Student: What surface of the target does this antibody Fv cover?

Tutor: A patch of helix, strand and loop on the Muribaculaceae UPF0102 protein B5F81_07885, mixing hydrophobic and charged side chains. All structures and binding effects here are computed, not measured.

Student: The target sequence is: MDGRRHSVGKAGEDAAAAYLESLGHEILARGWRNGHLEVDIISETGKYLHFVEVKTRFFPEVTPASAVNRAKMLNMCRAARAYLAMHPASKEVRFDVVAVSANDRGGAIIEYIEDAFLPFF

The starting binder, numbered sequentially along each chain, is: VH: QVQLQESGPGLVAPSQSLSITCTVSGFSLSSYYINWVRQPPGKGLEWLGMINAGGRTAYNSALKSRLSISKDNSKSQVFLKMNSLHTDDTARYYCARAGSSAMAYWGQGTTVTVSS VL: DIVLTQSPASLSASVGETVTITCRASGNIEPFIAWYQQKQGKSPQLLVYYDDMLADGVPSRFSGSGSGTQYSLKINSLQPDDFGSYYCQHFGDPRFTFGGGTKLEIK

The two are predicted to dock like this:
């Protein structure tokens, strides 16, 4: 469509990555792809390998969990399997959400839901 | 460290109500889902219901008319209420944190006996 | 609601043997299946989630597999600490369900 939508998504993803780094995450990949499978951010901490969905344009009263459906969770699970086949690790897999929106001052508002339950709520 | 602990009445008469409290620590109830599961003596696990981070609930279809789950985020407490008790409601009642890793964190459970 | 039919209901085996427990779902639940171990008098403990991913601290002799409606938990080289009850669980929609359980006893 256009670079404006891409730029907004990239800015939100940049903010999410910086936030995760500030919490001690090592960013392993951004925009990771394997065929049709996509993951916004892959990071790691001491015990965990994190597969992170970033939400950037819409931050309503609805919780982050209600914004990710069953099909997306199945694809994130498939992506984790594909990643681990290529990069074997003994860490526990986590699926997380980072919600990013702009504040009144042009900065970013971050909500991080670690170990988010994704389908139906 | 993630911990959950159930506290309940022990013994309750039939037709009365059951109230159990799950007190959590090491995480915020505003970010995670809590499930209730019970286990009658010598029997399997039965899921009762859950409350999500935003306070929305879902219930076991067979028990929905008798169950209510609520929480107080500031006290780190989740509440289970069950009305119109039967002796078949005798069980160990657990709370557990649900997340993308299923239910990795469980309380120790509290036993409730429904008897006159 | 998804119904999980777990088999066998009970199983006797010796230390060192390999056993397999199965779980059949009434509809496609892929990949939203978990496996739990419960030792007598204790809370359930997560073993496997998303079909084949091991929870923290679970030995690699435990493994999950399956697809669609058919799933298995395999325990290689049984240890004394492995005897107890095992449950499969569907967690892919708000109404979670458990299988009926499998009691694993020492022969």
């Amino acid at each position: 469509m256009d670079g404006r939508r891409h730029s907004v998504g990239k800015a939100g993803e940049d903010a999410a990555a910086a936030y995760l780094e500030s919490l001690g995450h090592e960013i392993l990949a951004r925009g990771w792809r394997n065929g049709h499978l996509e993951v916004d951010i892959i990071s790691e901490t001491g015990k965990y390998l994190h597969f992170v969905e970033v939400k950037t344009r819409f931050f309503p009263e609805v919780t982050p969990a209600s914004a990710v459906n069953r099909a997306k969770m199945l694809n994130m699970c498939r992506a984790a399997r594909a990643y681990l086949a290529m990069h074997p690790a003994s860490k526990e897999v986590r699926f997380d959400v980072v919600a990013v929106s702009a504040n009144d001052r042009g900065g970013a508002i971050i909500e991080y839901i670690e170990d988010a339950f994704l389908p139906f709520f | 460290q993630v911990q959950l602990q159930e506290s309940g009445p022990g013994l309750v008469a039939p037709s009365q109500s059951l109230s159990i409290t799950c007190t959590v620590s090491g995480f915020s109830l505003s970010s995670y889902y809590i499930n209730w599961v019970r286990q009658p003596p010598g029997k399997g696990l039965e899921w009762l219901g859950m409350i999500n981070a935003g306070g929305r609930t879902a219930y076991n279809s067979a028990l929905k008319s008798r169950l209510s789950i609520s929480k107080d985020n500031s006290k780190s407490q989740v509440f289970l209420k069950m009305n119109s008790l039967h002796t078949d409601d005798t069980a160990r009642y657990y709370c557990a944190r649900a997340g993308s890793s299923a239910m990795a964190y469980w309380g120790q459970g509290t036993t409730v006996t429904v008897s006159s | 609601d998804i119904v999980l039919t777990q088999s066998p209901a009970s199983l006797s085996a010796s230390v060192g043997e390999t056993v397999t427990i199965t779980c059949r779902a009434s509809g496609n639940i892929e990949p939203f299946i978990a496996w739990y171990q419960q030792k007598q008098g204790k809370s359930p403990q997560l073993l496997v989630y998303y079909d084949d991913m091991l929870a923290d601290g679970v030995p690699s002799r435990f493994s999950g597999s399956g697809s669609g409606t058919q799933y298995s938990l395999k325990i290689n080289s049984l240890q004394p600490d492995d005897f107890g009850s095992y449950y499969c669980q569907h967690f892919g929609d708000p109404r979670f369900t458990f299988g009926g359980g499998t009691k694993l006893e020492i022969k």

Does the first trial, heavy R to I at position 56, hurt or help binding?

Tutor: Neither, by prediction. Heavy R56 in CDR-H2 rests against target F121. Isoleucine loses that contact, while heavy S31 picks up target I113. The start remains the running best.

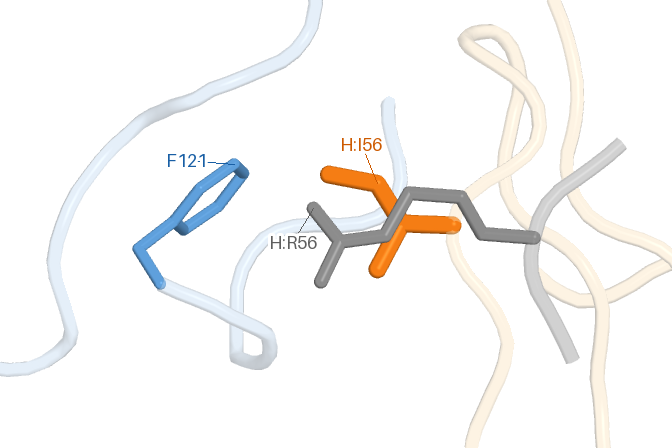
Heavy R to I at position 56 near target F121, with the old side chain gray, the new orange and the target blue. Only one of the repeated predictions is pictured each time, with dashes for its possible hydrogen bonds; the text goes by what most predictions agree on, which may be fewer bonds.

Student: Assume heavy R to K at position 56, heavy A to N at 104 and light Y to W at 50 come together. Is binding predicted to drop?

Tutor: No, it's predicted to rise. Heavy K56 keeps target F121, and light W50 keeps target M73, C77, F95 and R81. Heavy N104 adds a hydrogen bond to target D115, while CDR-H1 gains target E111 and I113. No substitution earns the credit alone, and all three carry forward.

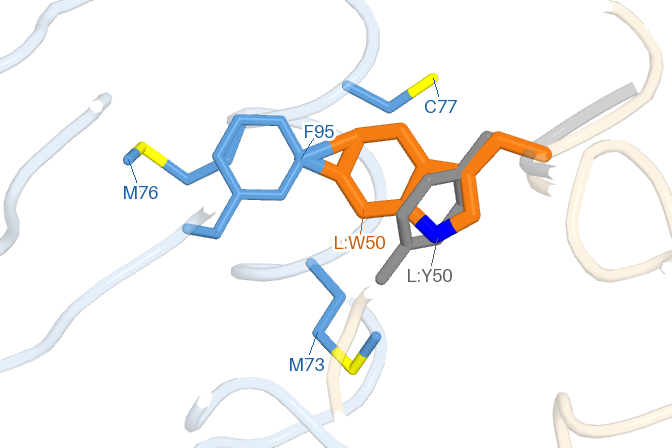
Light Y to W at position 50 beside target M73, M76, C77 and F95.

Student: Is binding enhanced by light Y to H at position 49?

Tutor: Yes, predicted binding is enhanced. This framework residue stays against target E92 and now hydrogen-bonds to it instead of the target V93 backbone. A like-charge approach between light D56 and target E92 also disappears, so histidine probably suits this acidic spot better. It joins the running best.

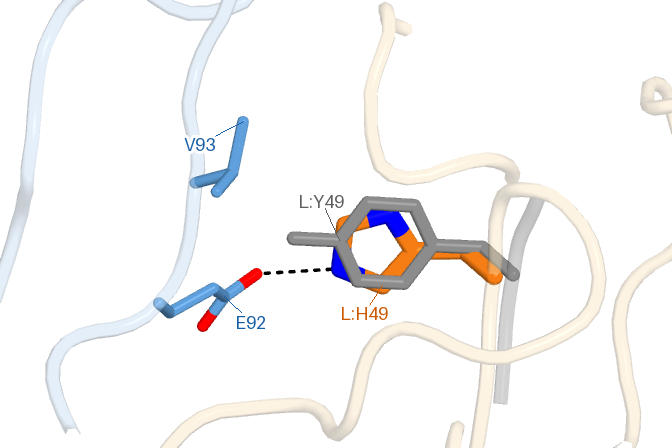
Light Y to H at position 49 beside target E92 and V93.

Student: Would light E to M at position 30 tighten or loosen the grip?

Tutor: Loosen it greatly, the prediction says. Light E30 only grazes target L74, yet with methionine the binder cannot be placed reliably. That faint contact doesn't explain the loss.

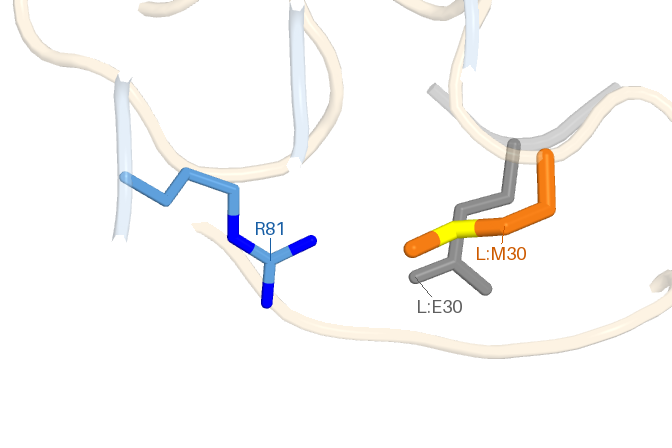
Light E to M at position 30, with target R81.

Student: Would you expect heavy Y to I at position 32 to loosen the hold?

Tutor: Yes, the modelled hold loosens. This CDR-H1 tyrosine lies against target I113 and E114 and hydrogen-bonds to the latter's backbone. Isoleucine, shorter and without a hydroxyl, merely brushes E114. New contacts elsewhere with target D115 and F120 apparently don't compensate.

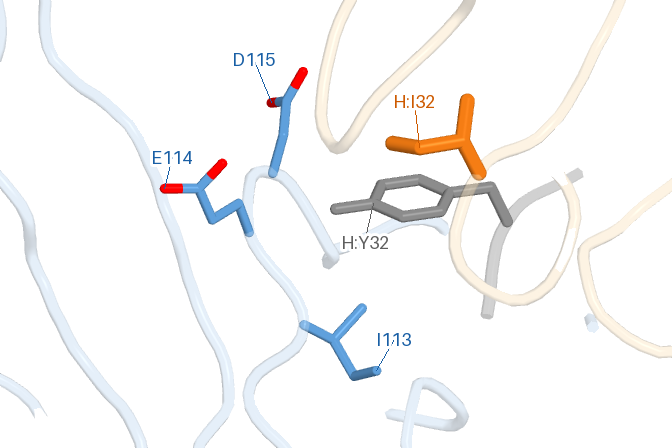
Heavy Y to I at position 32 beside target I113, E114 and D115.

Student: Would heavy S to G at position 31 be a step backward?

Tutor: No, the prediction is more like standing still. Serine hydrogen-bonds to target S66 and E111 and touches I113, whereas glycine just skims S66 and I113. Those bonds seem dispensable, but the running best keeps serine.

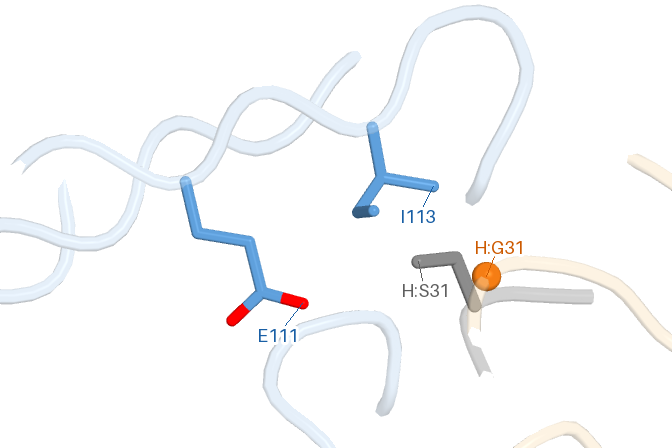
Heavy S to G at position 31 beside target E111 and I113.

Student: Does heavy Y to N at position 32 hurt or help?

Tutor: It hurts predicted binding badly. Tyrosine's contacts with target I113 and E114 give way to no dependable bound arrangement. Asparagine can hydrogen-bond, but probably lacks the ring's reach and surface.

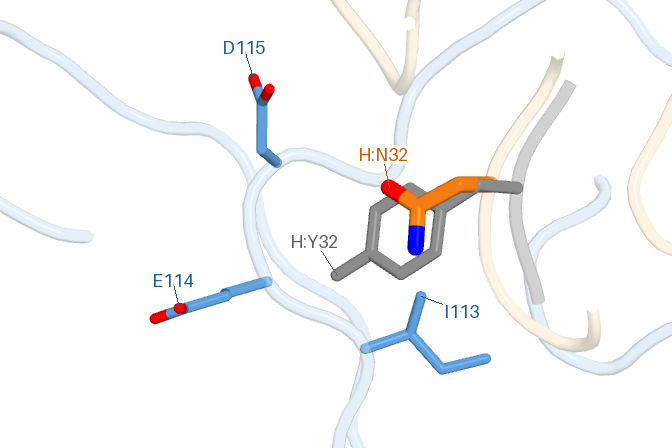
Heavy Y to N at position 32, laid onto the earlier design's pose beside target I113, E114 and D115.

Student: Assume heavy S to Y at position 100. Is binding predicted to drop?

Tutor: Yes, predicted to drop steeply. This CDR-H3 serine nestles against target F95 and F117, hydrogen-bonding to their backbones and to target D115. Tyrosine leaves the binder's placement uncertain, plausibly because its ring cannot fit so snug a site.

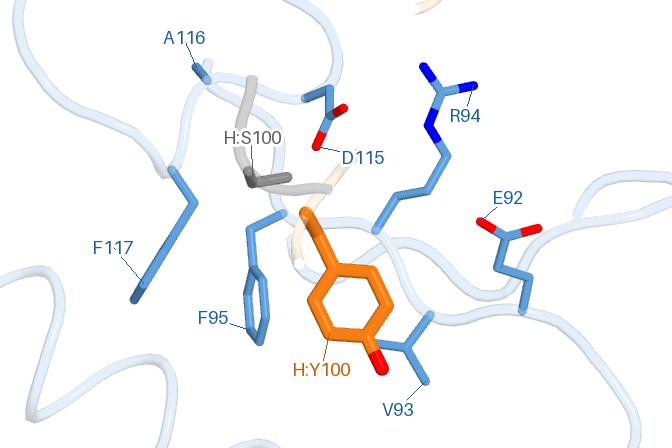
Heavy S to Y at position 100 among target R94, F95, D115 and F117.

Student: Is binding enhanced by heavy R to S at position 97?

Tutor: No, computed binding is greatly diminished. Arginine forms a salt bridge with target D115, while short, neutral serine makes no lasting contact. Heavy S31 also loses target E111 and I113. Light-chain gains at target F95 and F117 apparently cannot replace all that.

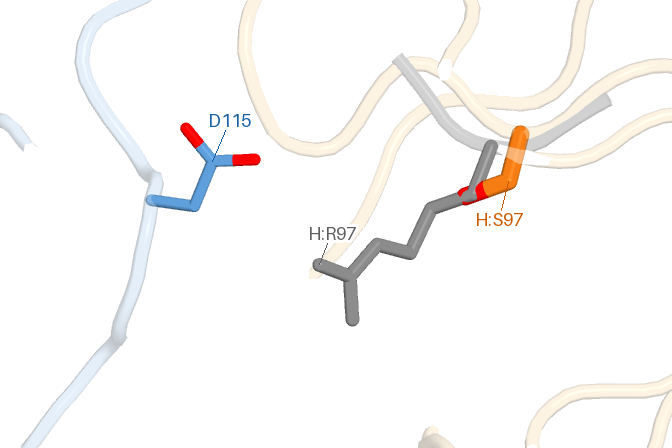
Heavy R to S at position 97 beside target D115.

Student: Would heavy Y to F at position 32, light G to N at 92 and light D to F at 93 together tighten or loosen the grip?

Tutor: Loosen it sharply, as modelled. Phenylalanine lacks the hydroxyl heavy Y32 offers target E114. Light G92 hydrogen-bonds through its backbone to target R70, and light D93 brushes target R70 and P119. The variant yields no trustworthy complex, and the blame can't be divided.

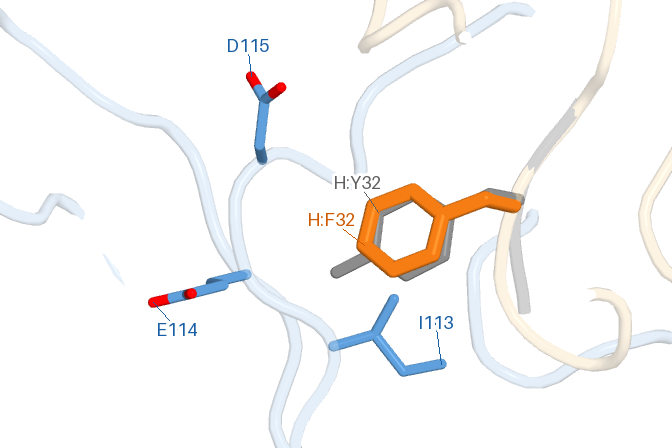
Heavy Y to F at position 32, laid onto the earlier design's pose beside target I113, E114 and D115.

Student: Would you expect heavy S to E at position 100 to loosen the hold?

Tutor: Yes, it is predicted to loosen severely, with no convincing bound structure. Glutamate probably crowds serine's hydrogen-bond network, as tyrosine may, and would also bring negative charge near target D115.

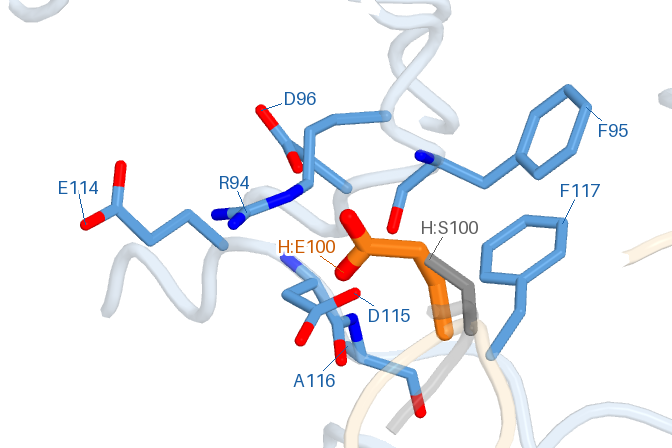
Heavy S to E at position 100, laid onto the earlier design's pose among target F95, D115 and F117.

Student: Would light P to S at position 94 be a step backward?

Tutor: No, predicted binding stays about level. Either residue in this CDR-L3 position touches target F121, so proline's ring seems inessential. The running best is unchanged.

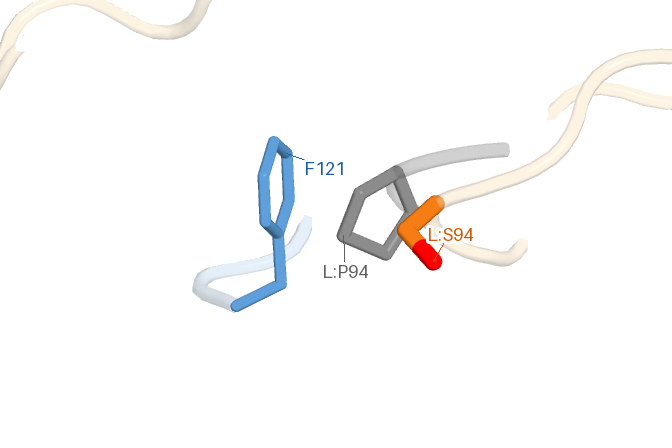
Light P to S at position 94 beside target F121.

Student: Does combining heavy K to Q at position 56, light P to R at 31 and light L to G at 54 hurt or help?

Tutor: It hurts greatly in the prediction. Heavy Q56 trades target F121 for P64, and light G54 loses a faint touch on target E92. Light P31 sits against target L74 and C77, whereas arginine leaves them and approaches the positive target R81. Repulsion may contribute, but this trial doesn't isolate it.

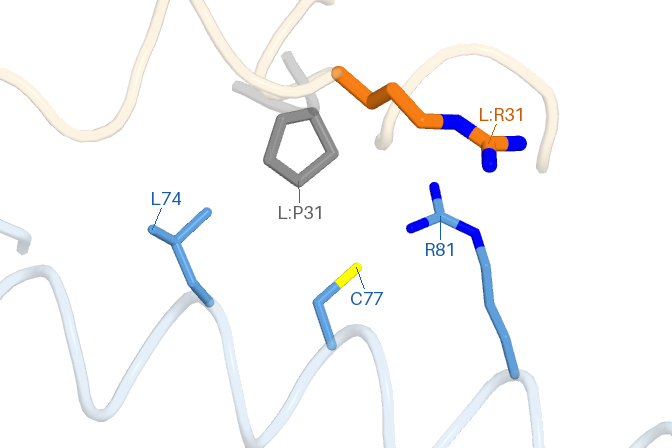
Light P to R at position 31 beside target L74, C77 and R81.

Student: Is binding enhanced by light G to Y at position 92?

Tutor: Yes, modelled binding is enhanced. Glycine's backbone hydrogen bond to target R70 gives way to tyrosine lying against that residue. Aromatic rings pair well with arginine, which may explain the gain. This becomes the running best.

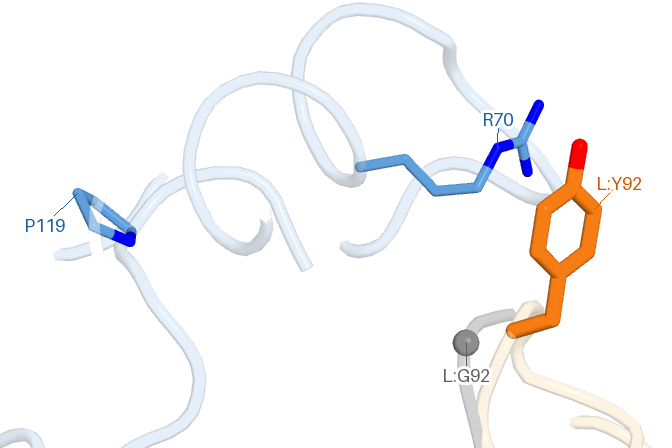
Light G to Y at position 92 beside target R70 and P119.

Student: Would heavy N to V at position 52, heavy S to F at 100 and light H to Y at 49 tighten or loosen the grip?

Tutor: Loosen it drastically, by prediction, leaving no reliable placement. Heavy N52 only skims target F121, but the other substitutions remove heavy S100's hydroxyl and light H49's bond to target E92. Bulk at heavy 100 is a likely culprit, given the earlier trials there.

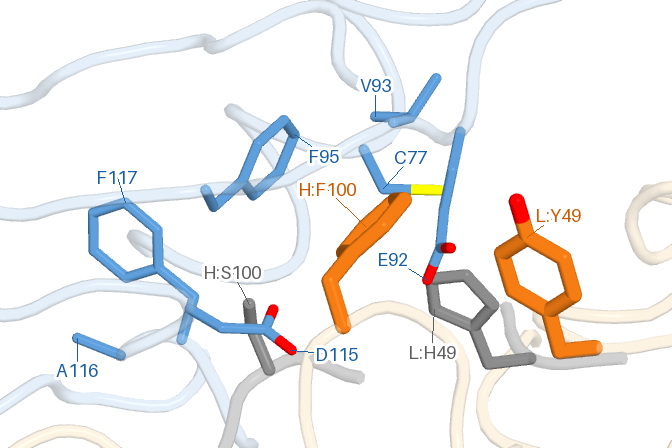
Heavy S to F at position 100 and light H to Y at position 49, with target E92, F95, D115 and F117.

Student: Which design is best overall?

Tutor: The one carrying heavy K56 and N104 with light H49, W50 and Y92. Its predicted binding is far better than the start's, with moderate confidence in the interface.

Its sequence is: VH: QVQLQESGPGLVAPSQSLSITCTVSGFSLSSYYINWVRQPPGKGLEWLGMINAGGKTAYNSALKSRLSISKDNSKSQVFLKMNSLHTDDTARYYCARAGSSAMNYWGQGTTVTVSS VL: DIVLTQSPASLSASVGETVTITCRASGNIEPFIAWYQQKQGKSPQLLVHWDDMLADGVPSRFSGSGSGTQYSLKINSLQPDDFGSYYCQHFYDPRFTFGGGTKLEIK

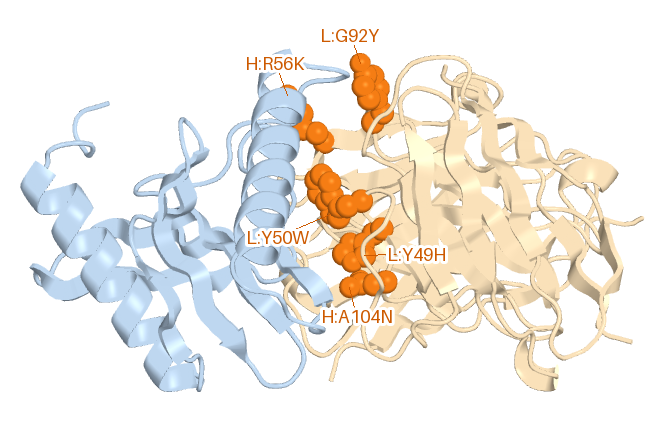
The final complex, with the target pale blue, the binder pale orange and side chains that differ from the start as orange spheres.

Student: So what does this target want from a binder?

Tutor: The predictions favor a polar network around target D115: a small serine at heavy 100, a positive arginine at heavy 97, and possibly asparagine at heavy 104. They favor tyrosine at heavy 32 against target I113 and E114, histidine at light 49 beside target E92, and tyrosine at light 92 against target R70. Light P31 and W50 cover the hydrophobic patch around target C77.

Heavy 31, heavy 56 and light 94 appear more tolerant. The predictions argue against bulk or negative charge at heavy 100, smaller side chains at heavy 32, losing the charge at heavy 97, methionine at light 30 and, less certainly, positive charge near target R81.